The surface this binder covers is formed by two helical stretches of the target and the loops beside them. One stretch offers methionines set among small alanine and serine side chains, while the other follows a loop carrying an arginine and a histidine. The target is the hyaluronate-oligosaccharide-specific IIB component of a phosphotransferase (PTS) system from Lactobacillales, and the binder is a helical minibinder of 70 residues.

Target sequence: MIKELRVDDRLIHGQVALTWPGHLGTSHIVVANDAASKNEMQQSALKMSVQGTAKVLVRDVSGAIKLFQNPKAQNIPMFVVVNQVKDAERIFTGLNGQQIERINIANVGRFDGIDKSQKTEITGSILLTADDKEAAVKLLKSGTNVVHQVIPTDKADKFSNLLKEQ

Starting binder sequence: GVSEELIEITDNLAEAASYRYGNEKSFKKFEKKFEKMLKKFGVSEKDIKELQKLLKKLYREYLAERRAQQ

The two are predicted to dock like this:
């Protein structure tokens, strides 16, 4: 069971490593990222940032979907992290919307090198390109619980409401 | 010089450490693990020393930022 499918443009950082696994009741973090799956130094750094508080698996997005499709994965509470909205959509579609309790669009577009003038700013931590927005709209139409909640003590805002306020 | 990738990794690790280690004594074990990781991936001793200084500097900045938010 995926307790949270999180979009975070830094993948694993202090909040992800320290606060979210305990809040969600998960002992497994799955980083689903095509670039990171090919970069052993980045994988070591991602695992090091968690410091043994949870088991970290790094897979490309297709490999992560195959991992989640394994029947044994349905009984493992997992925290899944991607760095792009489109990759959350890929996972959601690959699982036919099953096994995902919520999607959290937490941090998007701060570090991709694309000029802010080409983005819609939803919050200070969510800067959407047109492609990001299209992917987010598809996730919202799914009926899945889609929120924006950076840290566990924040109010979990419905992402549909944030997008309408544009 | 030190690559942009290594600087970004160092920055992310410093932030993560600021959430886990509340003082420099506990942070020392993390610094040793960081050095070991860099050696495993063939980073030069000169660059390791520069990245260790950067890690500690950023850790202190992130730790101070987190304390100011309490």
């Amino acid at each position: 069971m995926i307790k949270e499918l999180r979009v975070d443009d830094r993948l694993i950082h202090g909040q992800v490593a320290l606060t979210w696994p305990g809040h969600l009741g998960t002992s497994h973090i799955v980083v689903a990222n095509d670039a990171a799956s090919k970069n052993e130094m980045q994988q070591s750094a991602l695992k090091m940032s968690v410091q043994g508080t949870a088991k970290v698996l790094v897979r490309d997005v297709s490999g992560a979907i195959k991992l989640f499709q394994n029947p044994k994965a349905q009984n493992i509470p997992m925290f899944v992290v991607v760095n792009q909205v489109k990759d959350a959509e890929r996972i959601f579609t690959g699982l036919n919307g099953q096994q995902i309790e919520r999607i959290n669009i937490a941090n998007v577009g701060r570090f991709d090198g694309i000029d802010k003038s080409q983005k819609t700013e939803i919050t200070g931590s969510i800067l959407l390109t047109a492609d990001d927005k299209e992917a987010a709209v598809k996730l919202l139409k799914s009926g899945t619980n889609v929120v924006h909640q950076v840290i566990p003590t924040d109010k979990a805002d419905k992402f549909s409401n944030l997008l309408k306020e544009q | 010089g030190v690559s942009e990738e290594l600087i970004e990794i160092t920055d992310n690790l410093a932030e993560a450490a600021s959430y886990r280690y509340g003082n420099e004594k506990s942070f020392k074990k993390f610094e040793k693990k960081f050095e070991k990781m860099l050696k495993k991936f063939g980073v030069s001793e000169k660059d390791i020393k520069e990245l260790q200084k950067l890690l500690k500097k950023l850790y202190r900045e992130y730790l101070a930022e987190r304390r100011a938010q309490q």

All structures and changes in binding described here are computed predictions, and none has been checked by experiment. Each variant is made from, and compared with, the best design so far, called the working design.

## Variant 1: Glu5Tyr and Ala16Asn

Both edits lie in the binder's first helix. Glu5 hydrogen-bonds to target Asn39 and rests against target Met41, while Ala16 touches target Ser49. The predicted direction of binding is downward, and the starting design is kept.

Tyr5 retains the bond but loses the methionine contact, and Asn16 adds a hydrogen bond to the backbone of target Gly14. Burying a polar amide may cost more than that bond repays, though either edit could be responsible.

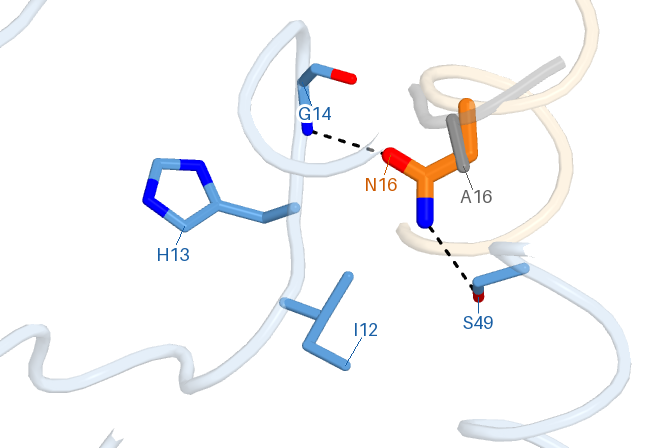
Ala16Asn near target Ile12, His13, Gly14 and Ser49, with the old side chain gray, the new one orange and the target's residues blue. These views use one predicted model apiece and draw its polar contacts as dashes; only those that persist from model to model count as bonds in the text.

## Variant 2: Leu13Trp

Leu13, midway along the binder's first helix, lies against target Ala45, Met48 and Ser49. With tryptophan here, the variant is predicted to bind far less strongly than the working design, and it is dropped.

Trp13 no longer reaches target Ser49, and binder Phe30 loses target Met48. The indole is probably too bulky for this spot and disturbs the packing around it.

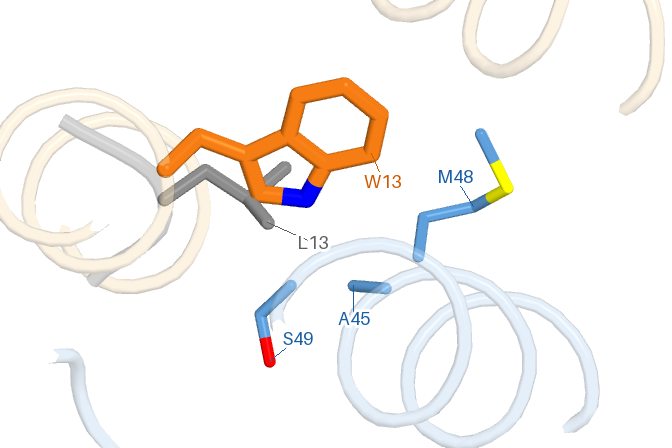
Leu13Trp beside target Ala45, Met48 and Ser49.

## Variant 3: Arg20Asn

Arg20 ends the binder's first helix, hydrogen-bonding to the backbone of target Val50 and leaning on target Gln51. The predicted call on asparagine is little effect on binding, so arginine stays.

Asn20 keeps the Gln51 contact and bonds to the backbone of target Ser49 instead. One polar attachment to the main chain seems to substitute for another.

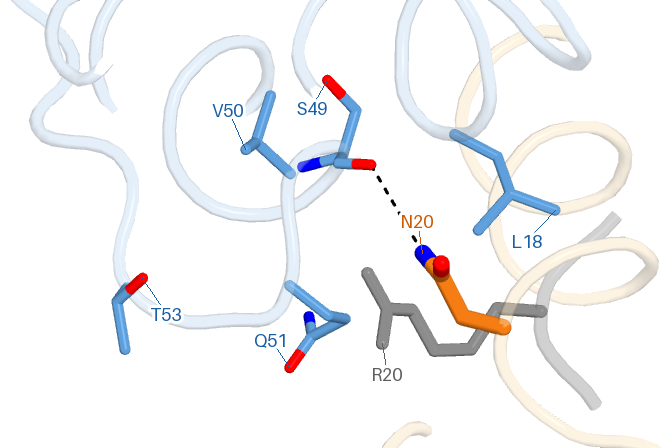
Arg20Asn with target Leu18, Ser49, Val50, Gln51 and Thr53.

## Variant 4: Glu15Asp

Glu15, in the binder's first helix, forms a salt bridge with target Arg10. Aspartate keeps the charge on a side chain one carbon shorter. The result is a predicted tighter binder, which becomes the working design.

Asp15 settles against target Gly14 and hydrogen-bonds to its backbone, while binder Asp11 takes over the salt bridge. The shorter acid probably helps by adding a backbone anchor while the target's arginine remains paired.

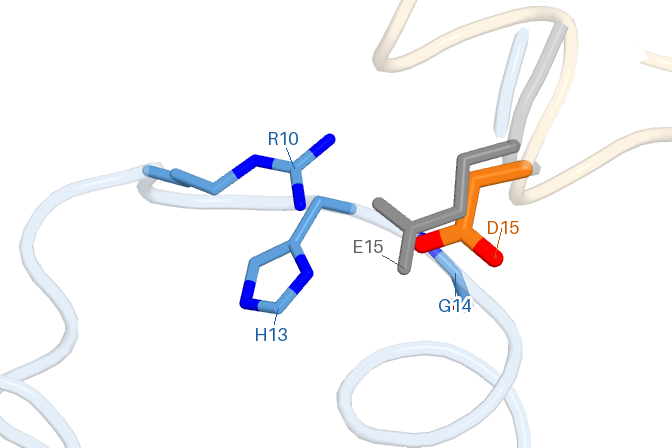
Glu15Asp near target Arg10, His13 and Gly14.

## Variant 5: Phe34Ile

Phe34, in the binder's second helix, only grazes target Met48. Under this edit the interface is expected to become neither stronger nor weaker, and phenylalanine is retained.

Binder Ile34 and Met37 now both meet target Met48, but binder Lys33 loses it, and Met37 leaves target Ser44 and Ala45. The packing appears to be redistributed without net gain.

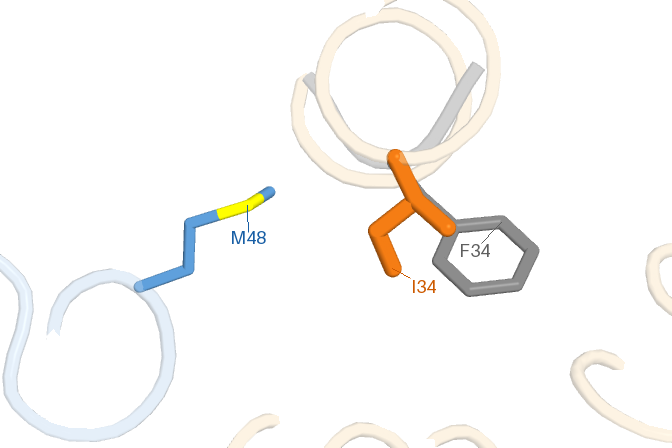
Phe34Ile next to target Met48.

## Variant 6: Glu45Lys

Glu45 sits in the binder's third helix and makes no lasting contact with the target. For this charge reversal, predicted binding shows no clear movement either way, and the edit is left out.

Lys45 also stays clear of the target, which likely explains the indifference. Binder Tyr19 loses its packing against target Gln15 at no evident cost.

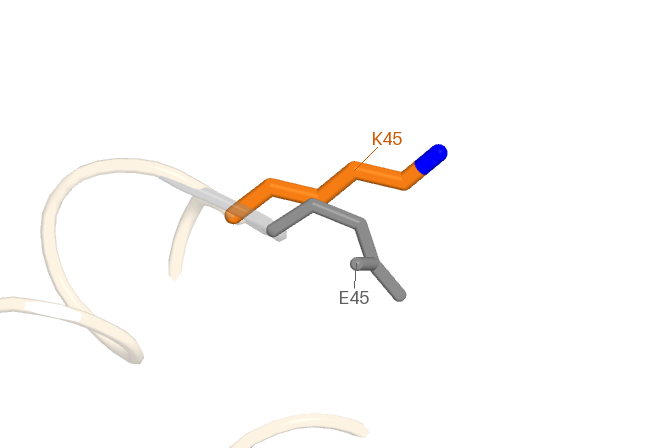
Glu45Lys, with no target residue near enough to be drawn.

## Variant 7: Phe41Trp

Phe41, in the binder's second helix, covers target Glu40, Met41 and Ser44. The tryptophan variant is modelled as binding far less strongly than the working design and is discarded.

Trp41 loses Ser44. Farther away, binder Asp11 loses its salt bridge to target Arg10, and binder Tyr19 its packing with target Gln15. The larger ring may shift how the whole binder sits.

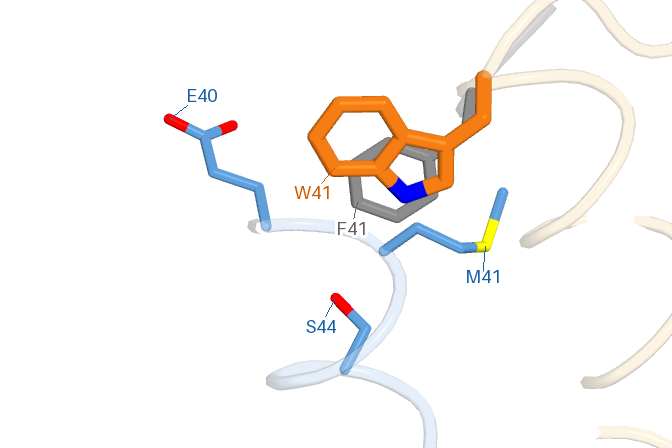
Phe41Trp against target Glu40, Met41 and Ser44.

## Variant 8: Phe41His

The same binder phenylalanine, lying over target Glu40, Met41 and Ser44, now becomes a smaller, polar ring. The prediction is essentially unchanged binding, and Phe41 stays.

His41 preserves these contacts and adds a hydrogen bond to Ser44. A single ring seems to fit, with the new bond perhaps offsetting the cost of taking histidine out of water.

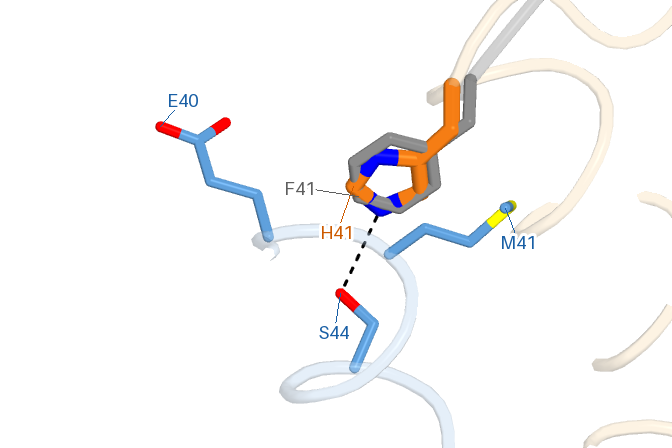
Phe41His against target Glu40, Met41 and Ser44.

## Variant 9: Ala16Val and Met37Leu

Binder Ala16 touches target Ser49, and Met37, in the binder's second helix, lies on target Ser44 and Ala45. Together the edits give a binder computed to be tighter, and both are carried forward.

Val16 reaches target His13 as well as Ser49, while Leu37 keeps the methionine's partners. Valine plausibly fills space between the target's loop and helix without burying a polar group, but its share of the gain cannot be separated from leucine's.

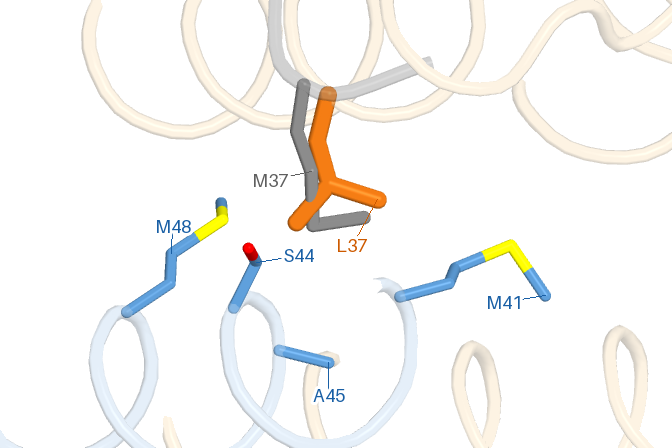
Met37Leu with target Met41, Ser44, Ala45 and Met48.

## Variant 10: Ile9Phe and Arg20Leu

Ile9, in the binder's first helix, contacts target Met41 and Ala45. Binder Arg20 now hydrogen-bonds to the backbone of target Ser49 and Gln51. Under these edits the predicted interface becomes much weaker, and neither is kept.

Phe9 holds only Ala45. Leu20 touches target Leu18 and Gln51, but its side chain cannot hydrogen-bond. Binder Asn12 also loses its bond to the backbone of target Arg10. Crowding by the ring, loss of the polar anchor, or both could explain the drop.

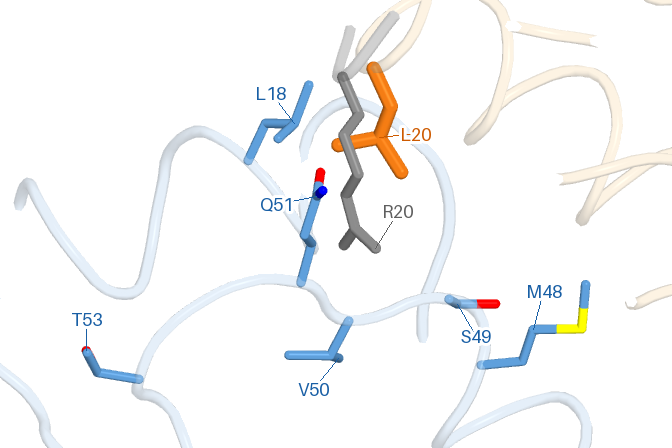
Arg20Leu among target Leu18, Ser49, Val50 and Gln51.

## Variant 11: Val16Gln and Phe30Ser

Binder Val16 meets target His13 and Ser49, and Phe30, in the binder's second helix, rests on target Met48. Predicted binding moves sharply downward, so the working design stands.

Gln16 touches target His13 and Gly14 and hydrogen-bonds to Ser49, whereas Ser30 gives up Met48 and merely brushes target Gln51. Both edits put polar groups where nonpolar ones made contact, and either may carry the penalty.

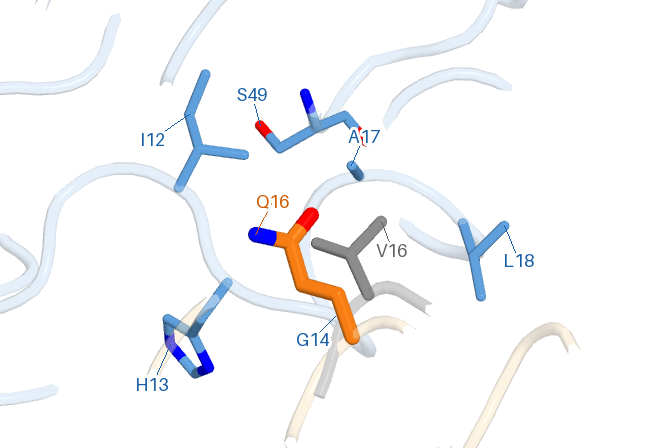
Val16Gln near target His13, Gly14 and Ser49.

## Variant 12: Phe41Tyr

This edit adds a hydroxyl to the binder ring covering target Glu40, Met41 and Ser44. The variant is predicted to bind about as strongly as the working design and is not adopted.

Tyr41 keeps the packing and hydrogen-bonds to Ser44 and the backbone of Glu40. As with histidine, the added bonds may only replace those otherwise made with water.

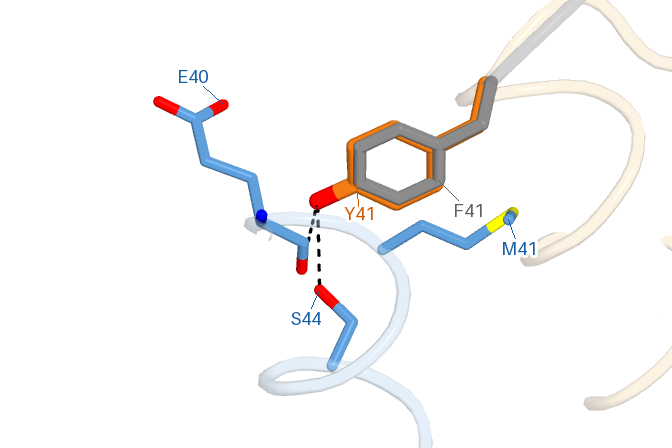
Phe41Tyr against target Glu40, Met41 and Ser44.

## Variant 13: Phe30Gln and Phe41Met

Two binder rings are replaced: Phe30, on target Met48, and Phe41, on target Glu40, Met41 and Ser44. The predicted call is greatly reduced binding, and both rings stay.

Gln30 scarcely reaches Met48, and the binder's new methionine misses Ser44, as tryptophan does. Flexible chains probably cover these patches less well than single flat rings, although the pair hides which edit matters more.

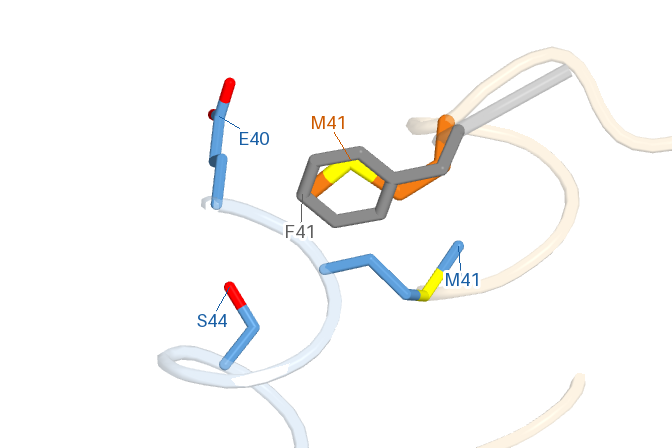
Phe41Met beside target Glu40, Met41 and Ser44.

## Variant 14: Glu5Leu and Glu8Gln

Binder Glu5 hydrogen-bonds to target Asn39 and touches target Met41, while Glu8, a turn along the same helix, has no stable target partner. Replacing both acids yields a binder predicted to be tighter, and it becomes the working design.

Leu5 only skims target Asn39 and Gln42, and Gln8 skims target Phe111, so their own contacts do not explain the gain. Elsewhere, binder Ile9 moves from target Met41 to Gln42, and binder Asp15 gains a salt bridge with target Arg10. Reduced negative charge or a small resettling of the helix may contribute.

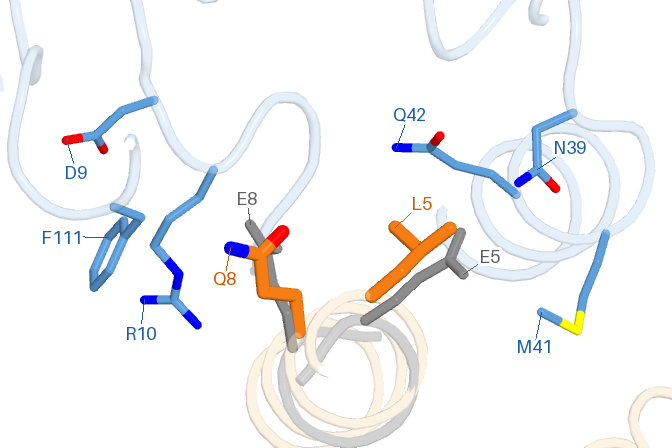
Glu5Leu and Glu8Gln with target Arg10, Asn39, Met41, Gln42 and Phe111.

## Variant 15: Leu6Ala and Leu37Met

Leu6, early in the binder's first helix, touches target Met41, and binder Leu37 lies on target Ser44 and Ala45. Under these edits the modelled interface is about as strong as before, and both leucines remain.

Ala6 loses touch with the target, while Met37 keeps leucine's partners. Both positions look tolerant, unless opposing effects cancel. This hints, without proof, that valine matters more in the Ala16Val and Met37Leu pair.

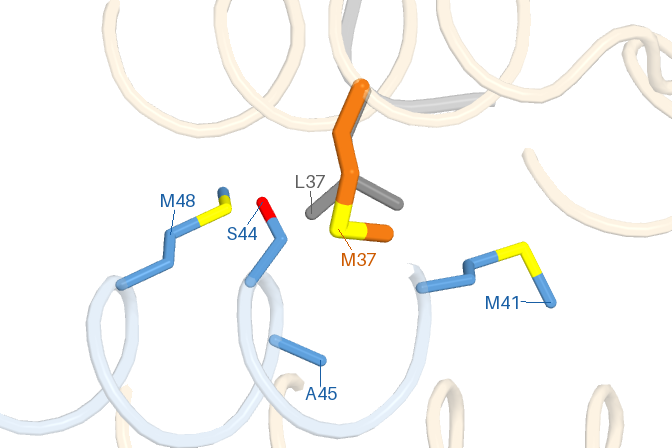
Leu37Met with target Met41, Ser44, Ala45 and Met48.

## Variant 16: Ile9Gly and Arg20Tyr

Binder Ile9 sits against target Gln42 and Ala45, and binder Arg20 bonds to the backbone of target Ser49 and Gln51. The computed direction of binding is downward, and the edits are set aside.

Tyr20 spreads over target Leu18, Val50, Gln51 and Thr53, hydrogen-bonding to Thr53 and the Val50 backbone. Gly9 has no persistent contact, and glycine tends to destabilize helices. That loss may outweigh whatever tyrosine offers, but neither edit is tested alone.

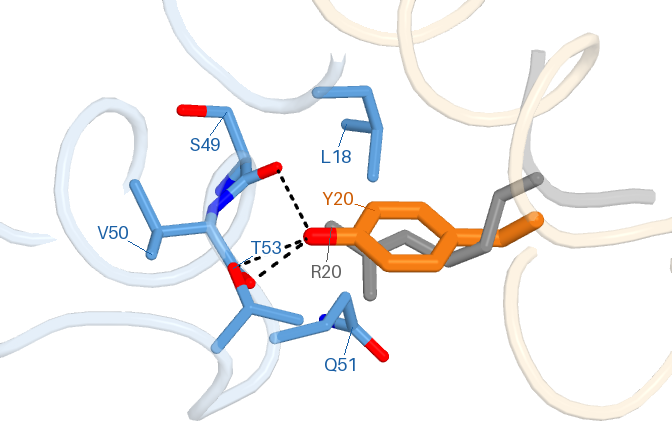
Arg20Tyr among target Leu18, Val50, Gln51 and Thr53.

## Variant 17: Asn12Ile and Phe30Leu

Asn12, in the binder's first helix, hydrogen-bonds to the side chain and backbone of target Arg10, and binder Phe30 rests on target Met48. The variant is expected to bind far less strongly than the working design and is rejected.

The new isoleucine loses those bonds and makes only glancing contact with target Arg10, Ile12 and His13. Leu30 still meets Met48, but binder Leu37 and Phe41 both leave target Ser44. The lost hydrogen bonds are a likely cause, though the smaller residue at position 30 may contribute.

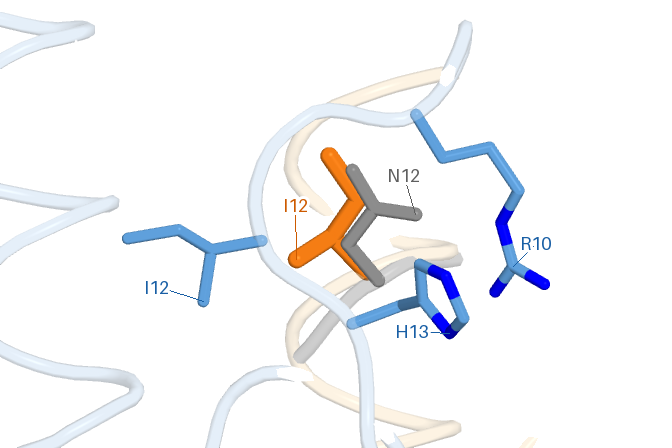
Asn12Ile near target Arg10, Ile12 and His13.

## Variant 18: Leu5Glu and Val16Asn

Binder Leu5 lightly touches target Asn39 and Gln42, and binder Val16 contacts target His13 and Ser49. The prediction is a large reduction in binding, leaving the working design unchanged.

Glu5 regains its bond to Asn39. Asn16 bonds to the backbone of target Gly14 and Ser49 but loses His13, and binder Ile9, Asn12 and Leu13 all shed contacts. This fits a preference for a nonpolar residue at position 16, although restoring the acid may also hurt.

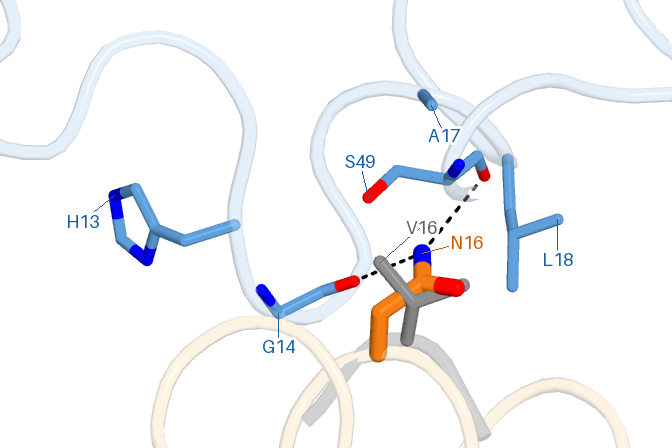
Val16Asn near target His13, Gly14 and Ser49.

## The resulting design and what the target favors

The best design is variant 14, which carries Glu5Leu, Glu8Gln, Glu15Asp, Ala16Val and Met37Leu. It is predicted to bind far better than the starting design, and its interface is modelled with confidence.

Final binder sequence: GVSELLIQITDNLADVASYRYGNEKSFKKFEKKFEKLLKKFGVSEKDIKELQKLLKKLYREYLAERRAQQ

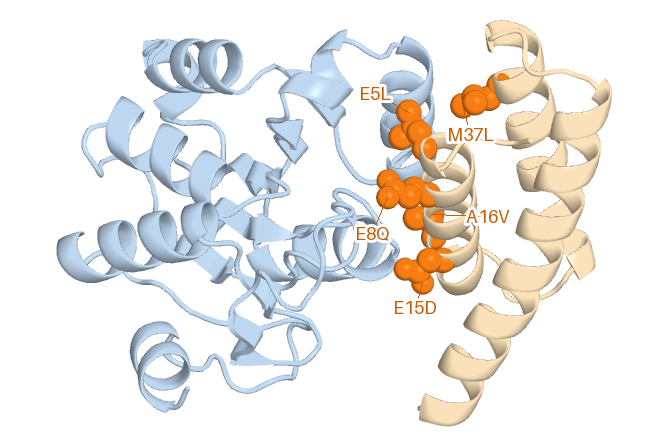
The whole final complex, with the target pale blue, the binder pale orange and the side chains that differ from the start as orange spheres.

The predictions favor a binder with polar side chains facing target Arg10: aspartates at positions 11 and 15 and asparagine at 12. Asp15, which also bonds to the backbone of target Gly14, is the only gain traced to a single edit. Binder Tyr19, never varied, covers the target helix from Gly14 to Thr19, and at binder position 20 either arginine or asparagine can hold the target's backbone.

Along the target's methionine-bearing helix, the predictions favor nonpolar binder residues of matched size: isoleucine at 9, leucine at 13, valine at 16, phenylalanine at 30, and leucine or methionine at 37. Position 41 suits a single aromatic ring that reaches target Ser44, and uncharged residues are favored at 5 and 8 as a pair.

The clearest thing to avoid is tryptophan at binder position 13 or 41. On the evidence of paired edits only, the predictions also disfavor amide side chains at 16, glycine or phenylalanine at 9, leucine or tyrosine at 20, and replacing Asn12 or Phe30. Added hydrogen bonds often bring no predicted gain on this surface, so they are a poor reason to give up existing packing.